Biochemist: The target is a PRC-barrel domain-containing protein.

Target sequence: MRTFSTVEGLPVIEQASGIECGHVLDVLVDRGERISGFVIDKKGWLNHHLFLPIGAVASFGYDGVMVESFKNVSRYDRKNHHAHPLKLGKRRLQGISLLTTEGEKVGLVEDVYFDEEVGTIVGYEVTDGLVADLVDGRKVVKTKGPLVVGKDRAIVSI

Starting minibinder: SKEEEIARLRGQMAETLAKMKAEIAEIKAEGGSDVAKRVERTQKKYGKVYFPLQRQLVETELN

Modelled complex:
């Protein structure tokens, strides 16, 4: 079980060579139910992004995201992805209003918790604003099904 | 152990909040026209420490 923020910024390293290809920049959420993979900022190249599929990750370490081979790392093309990035871009999930199926507002999406092996989304970190979060902590909303993502809000089944 | 890690993280979270509250109390005692902005800046500063700790705690609890 990992939070994207604990993976964000980690180097992506090939196990056999120790070679780093870049660091984790963002995560892509597919149809509100799973992580499809990560957006990687390529080492040594300005504004060059790569895509690392979740299935290509060998291990999520504390200090690095380990892959067996860079063969499955490809150029990230934002136009060819229907998945929602968590942090970057106009279609990002961070900051989206989250409602229950009953129409009750839960708060704003801040982060995601996912299963490391298959990328299933287990839940969302939700903010009510800085002050409320510092008093009561941020909410953790566990989901038992896909998030229904609309243009300016999302629906969670809890 | 899992329980030891939970206790450690909860301790670090409590310490972070205590430091934040002490700093805010000093800002309010000092006063001035910018107290609200200085309080907000302090809250953001400590939030950058507190929320990563909470994420680690939740990850440990959900494990």
């Amino acid at each position: 079980m990992r939070t994207f923020s604990t993976v964000e910024g980690l180097p992506v390293i090939e196990q056999a060579s120790g070679i780093e290809c870049g660091h984790v920049l963002d995560v892509l959420v597919d149809r509100g139910e799973r992580i499809s993979g990560f957006v990687i900022d390529k080492k040594g190249w300005l504004n060059h992004h790569l895509f690392l599929p979740i299935g290509a990750v060998a291990s999520f370490g504390y200090d690095g995201v380990m892959v067996e081979s860079f063969k499955n790392v490809s150029r990230y093309d934002r136009k060819n992805h229907h998945a929602h990035p968590l942090k970057l871009g106009k279609r990002r999930l961070q900051g989206i209003s989250l409602l229950t199926t009953e129409g009750e507002k839960v708060g704003l999406v801040e982060d995601v918790y996912f299963d490391e092996e298959v990328g299933t989304i287990v839940g969302y970190e939700v903010t009510d604003g800085l002050v409320a979060d510092l008093v009561d902590g941020r909410k953790v909303v566990k989901t038992k099904g896909p998030l229904v993502v609309g243009k300016d809000r999302a629906i969670v089944s809890i | 152990s899992k329980e030891e890690e939970i206790a450690r993280l909860r301790g670090q979270m409590a310490e972070t909040l205590a430091k934040m509250k002490a700093e805010i109390a000093e800002i309010k005692a000092e006063g001035g026209s910018d107290v609200a902005k200085r309080v907000e800046r302090t809250q953001k500063k400590y939030g950058k420490v507190y929320f990563p700790l909470q994420r680690q705690l939740v990850e440990t609890e959900l494990n």

All structures and binding outcomes here are computed predictions, not laboratory measurements.

What does the binder edit F51Y do?

Structural biologist: It is predicted to impair binding severely. The binder's F51, on helix 2, nestles against target L130, D133, L134 and R138. Tyrosine adds a hydroxyl that may be costly to bury beside those leucines, though this design cannot be placed reliably. The start remains the running best.

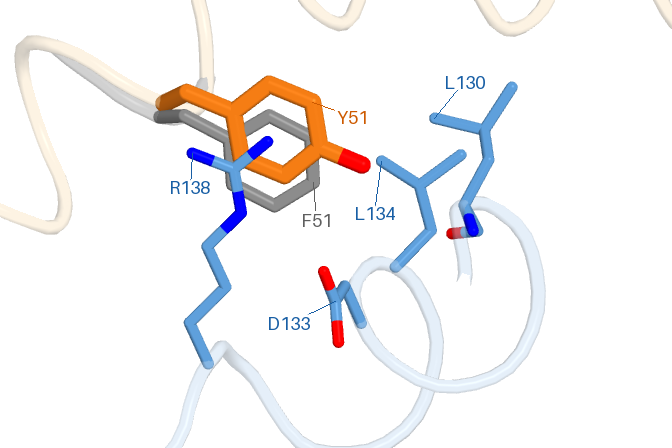
F51Y overlaid on the earlier pose, with the old side chain gray, the new one orange, and target L130, D133, L134 and R138 blue. Each close-up shows one of several predicted models, with close polar atoms joined by dashes; the discussion ignores those that don't recur across predictions.

Biochemist: What about R55W, one turn along?

Structural biologist: This too is predicted to impair binding greatly. The binder's R55 forms salt bridges with target D111 and E125 and touches T3 and S5. The new arrangement is uncertain, but a neutral tryptophan cannot supply those charge pairs.

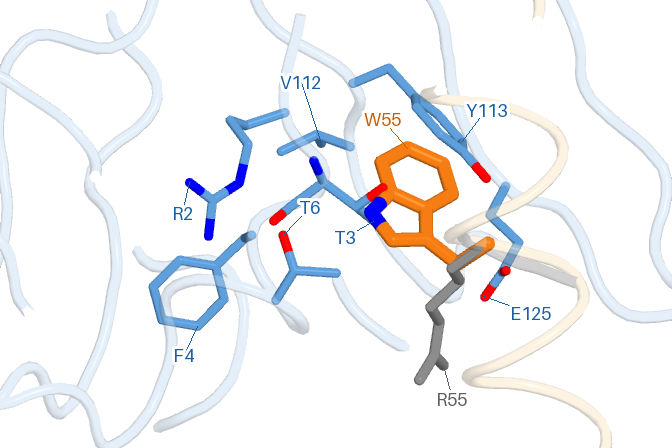
R55W superimposed on the earlier pose, near target T3, Y113 and E125.

Biochemist: And V58I?

Structural biologist: The edit is predicted to impair binding. The binder's V58 rests against target Y113 and V140. Isoleucine's extra carbon may crowd that spot, but there is no dependable pose to check this against.

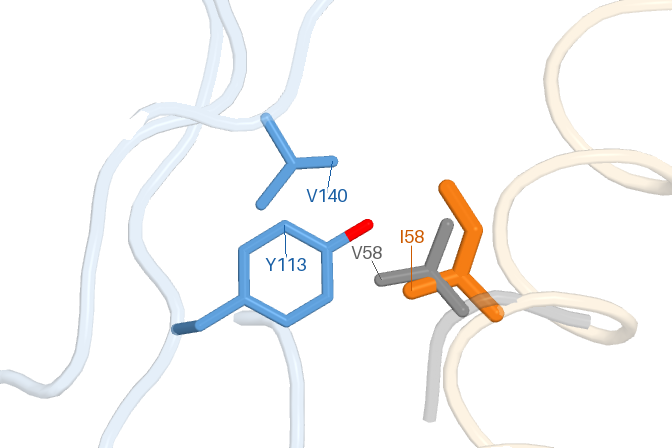
V58I with target Y113 and V140.

Biochemist: Does reversing a charge with K44E matter?

Structural biologist: Predicted binding stays about the same, so the edit is not kept. Either side chain leans on target L130, suggesting that this contact depends little on charge.

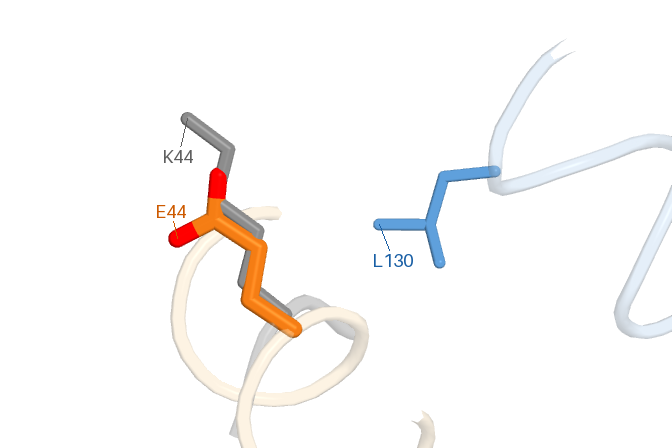
K44E beside target L130.

Biochemist: How does E59F fare?

Structural biologist: It leaves predicted binding essentially unchanged. The binder's E59 hydrogen-bonds to target T3 and T6. Phenylalanine gives up those bonds and lies against target M1, R2, T3 and Y113, while the binder's R55 loses some packing. Gains and losses may cancel, and the start stays in place.

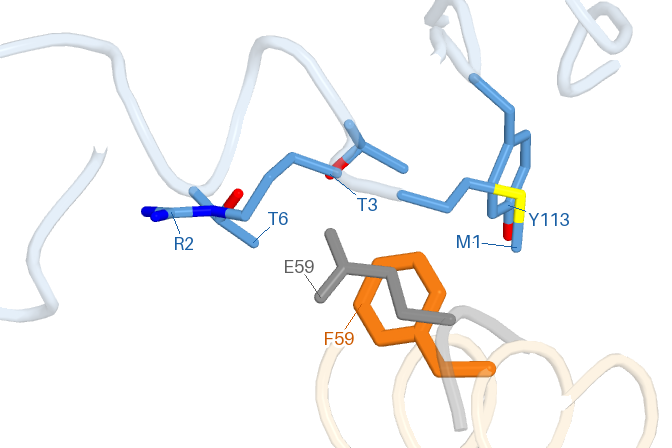
E59F among target M1, R2, T3, T6 and Y113.

Biochemist: What happens with Q54Y?

Structural biologist: Binding is predicted to be badly impaired. The binder's Q54 lies along target G137 and R138, hydrogen-bonding to the latter's backbone. A bulky tyrosine probably cannot reproduce that geometry, although its placement is unresolved.

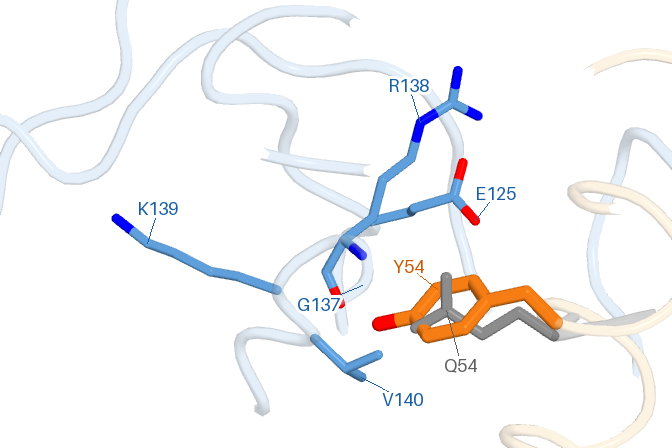
Q54Y overlaid on the earlier pose, near target G137, R138 and V140.

Biochemist: And an acidic side chain, with R55D?

Structural biologist: That is predicted to impair binding sharply. No trustworthy pose emerges, but aspartate would bring a negative charge toward target D111 and E125, plausibly replacing arginine's attraction with repulsion.

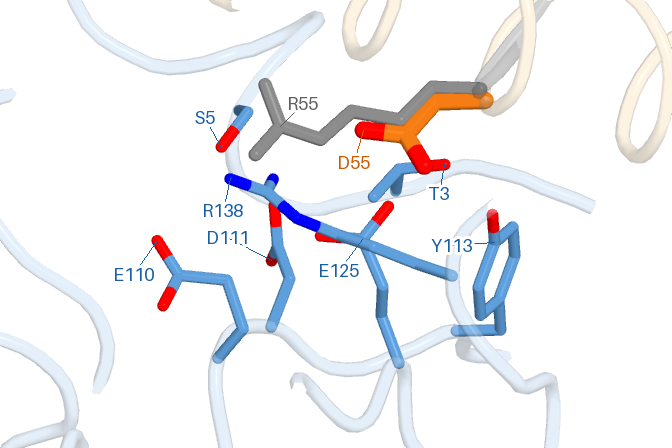
R55D laid onto the earlier pose, with target D111, E125 and R138.

Biochemist: What does removing a hydroxyl with Y50F do?

Structural biologist: It is predicted to improve binding, and this design becomes the running best. The ring keeps its contact with target L134 and now also meets G137. A purely nonpolar ring may suit the leucine surface better.

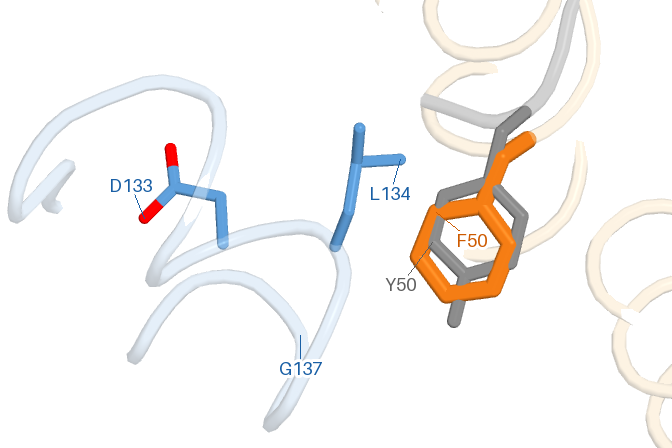
Y50F with target D133, L134 and G137.

Biochemist: On that background, what about R55K?

Structural biologist: Lysine is predicted to improve binding, so it is carried forward with Y50F. It preserves both salt bridges to target D111 and E125, despite less packing against E125. Its slimmer tip may fit more comfortably, but the target's positive R138 remains close, and the contacts do not clearly explain the gain.

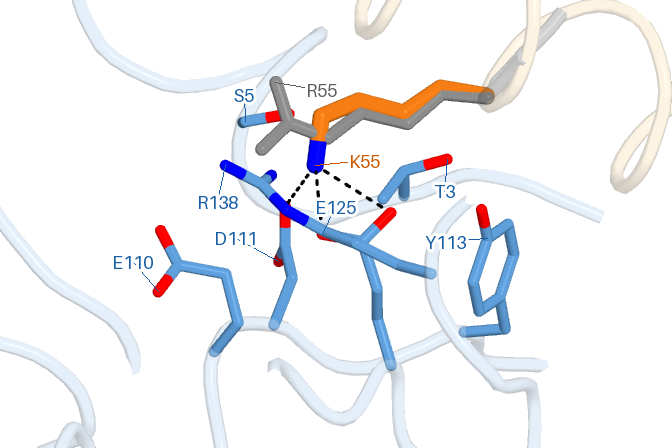
R55K amid target T3, S5, D111, E125 and R138.

Biochemist: And adding E59I?

Structural biologist: The prediction is improved binding, and the edit joins the running best. Isoleucine forfeits the hydrogen bonds to target T3 and T6, keeps touching R2 and Y113, and reaches M1. A few contacts elsewhere also disappear. Compact nonpolar packing may outweigh these losses; the larger phenylalanine brings no gain, albeit in a different background.

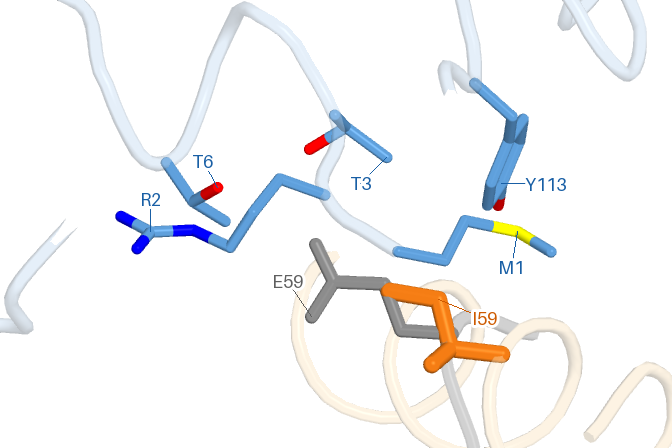
E59I with target M1, R2, T3, T6 and Y113.

Biochemist: How does F51Y behave in this running best?

Structural biologist: Again it is predicted to impair binding severely. Here the tyrosine still meets target D133, L134 and R138 but loses L130. That fits the idea that this partly greasy site accommodates a hydroxyl poorly.

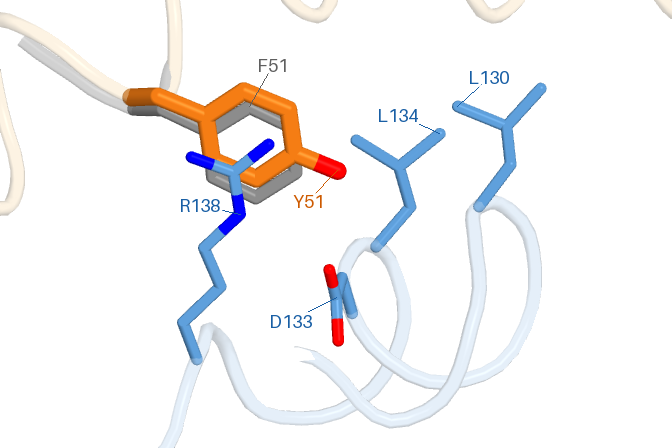
F51Y against target L130, D133, L134 and R138.

Biochemist: What about K55Y?

Structural biologist: Predicted binding is greatly impaired. Tyrosine hydrogen-bonds to the backbone of target M1 and touches T3, T6 and Y113, but the salt bridges to D111 and E125 are gone. Together with tryptophan and aspartate, it points to a need for positive charge here, and lysine stays.

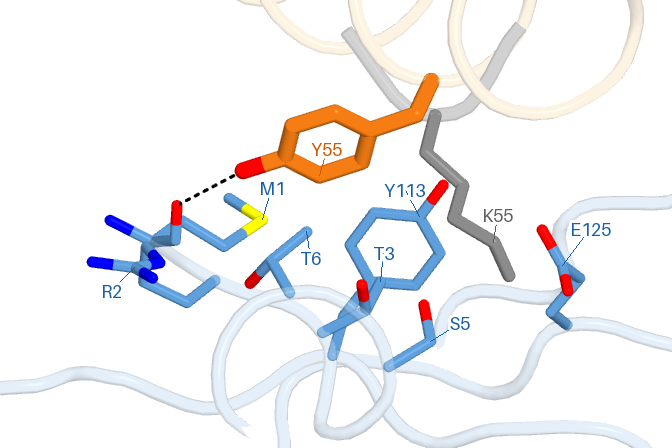
K55Y near target M1, T3, T6, Y113 and E125.

Biochemist: Does E40D change anything?

Structural biologist: No real change in binding is predicted, and the edit is left out. Both acids only graze target L130, so shortening this side chain probably has little to disturb.

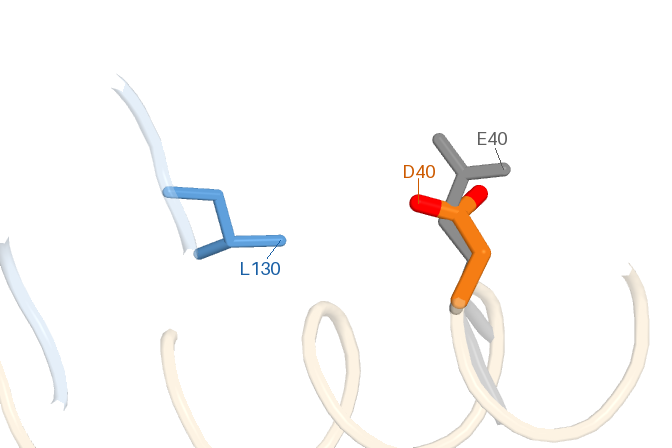
E40D beside target L130.

Biochemist: What does adding a side chain with G47L do?

Structural biologist: It is predicted to impair binding heavily. The binder's G47 hardly reaches target L134, whereas leucine contacts both L130 and L134. However, binder K44 and F51 lose target L130, and binder F50 loses target L134. The added bulk seems to act as a wedge, displacing its neighbours.

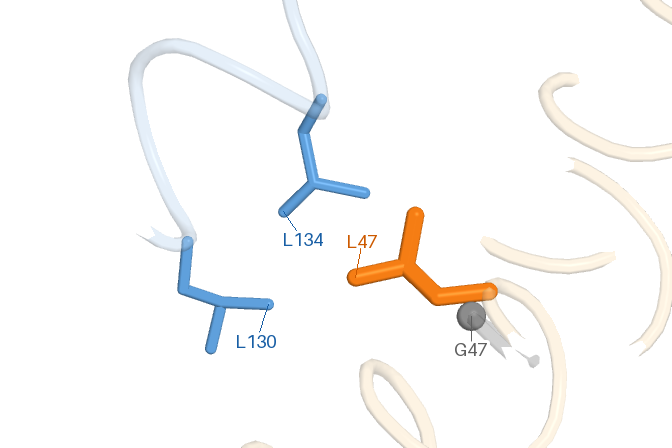
G47L with target L130 and L134.

Biochemist: And L62T, near the binder's C-terminus?

Structural biologist: Predicted binding holds about level, and the running best keeps leucine. Threonine retains contact with target M1 but not K142, which suggests that this edge of the interface is forgiving.

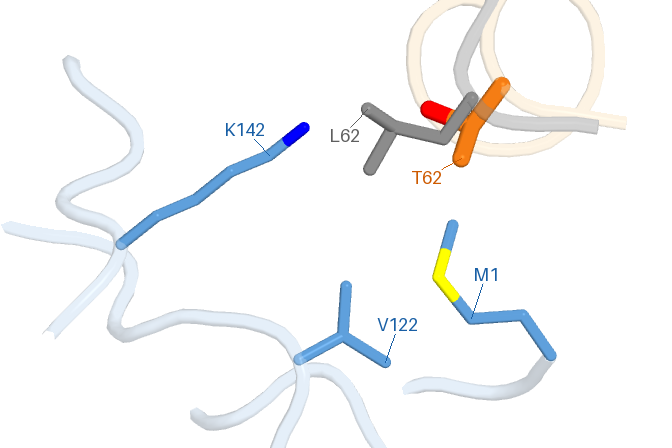
L62T near target M1, V122 and K142.

Biochemist: How does F51L fare?

Structural biologist: A large impairment of binding is predicted. Leucine touches only target R138, leaving L130, D133 and L134 behind, and binder Q43 also loses target L130. Being nonpolar is apparently insufficient without the reach and flat face of phenylalanine.

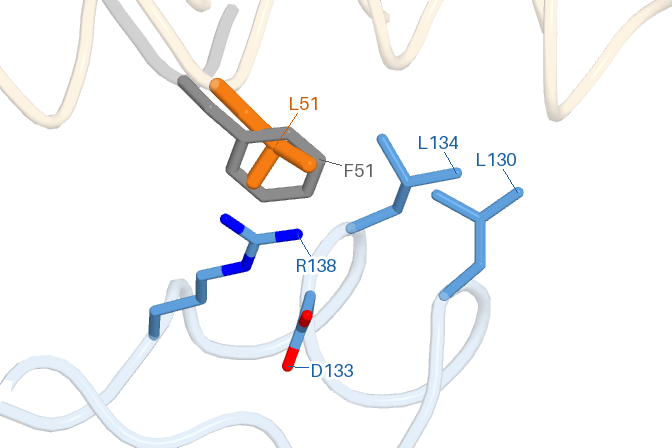
F51L with target L130, D133, L134 and R138.

Biochemist: Which design is best overall?

Structural biologist: The one combining Y50F, R55K and E59I. It is predicted to bind far better than the start, and its interface is modelled with confidence.

Its sequence: SKEEEIARLRGQMAETLAKMKAEIAEIKAEGGSDVAKRVERTQKKYGKVFFPLQKQLVITELN

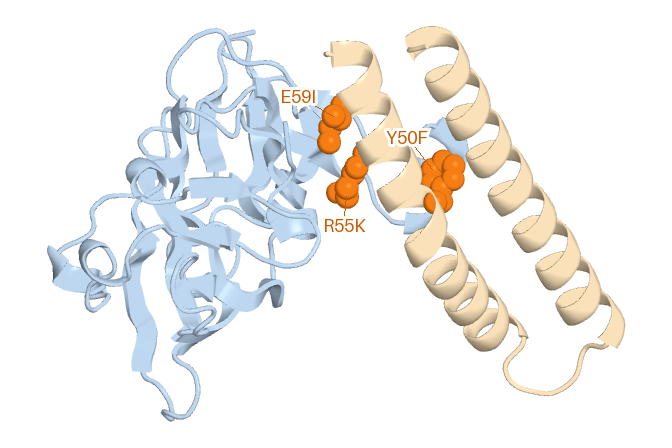
The whole final complex, with the target pale blue, the binder pale orange, and side chains that differ from the start as orange spheres.

Biochemist: So what does this target want from a binder?

Structural biologist: The predictions favor an interface carried mainly by helix 2, with closely fitted nonpolar groups around one positive charge. Against the target's L130 and L134 patch, they favor phenylalanine at binder positions 50 and 51, with glycine at 47 leaving room. Binder position 55 should pair with target D111 and E125, preferably through lysine.

They also favor keeping binder Q54 for its hydrogen bond to the backbone of target R138, valine at binder position 58 against target Y113 and V140, and isoleucine at binder position 59 against target M1, R2 and Y113. Binder positions 40, 44 and 62 tolerate the edits tried. What to avoid in the binder is tyrosine or leucine at 51, extra bulk at 47, 54 or 58, and loss of the positive charge at 55.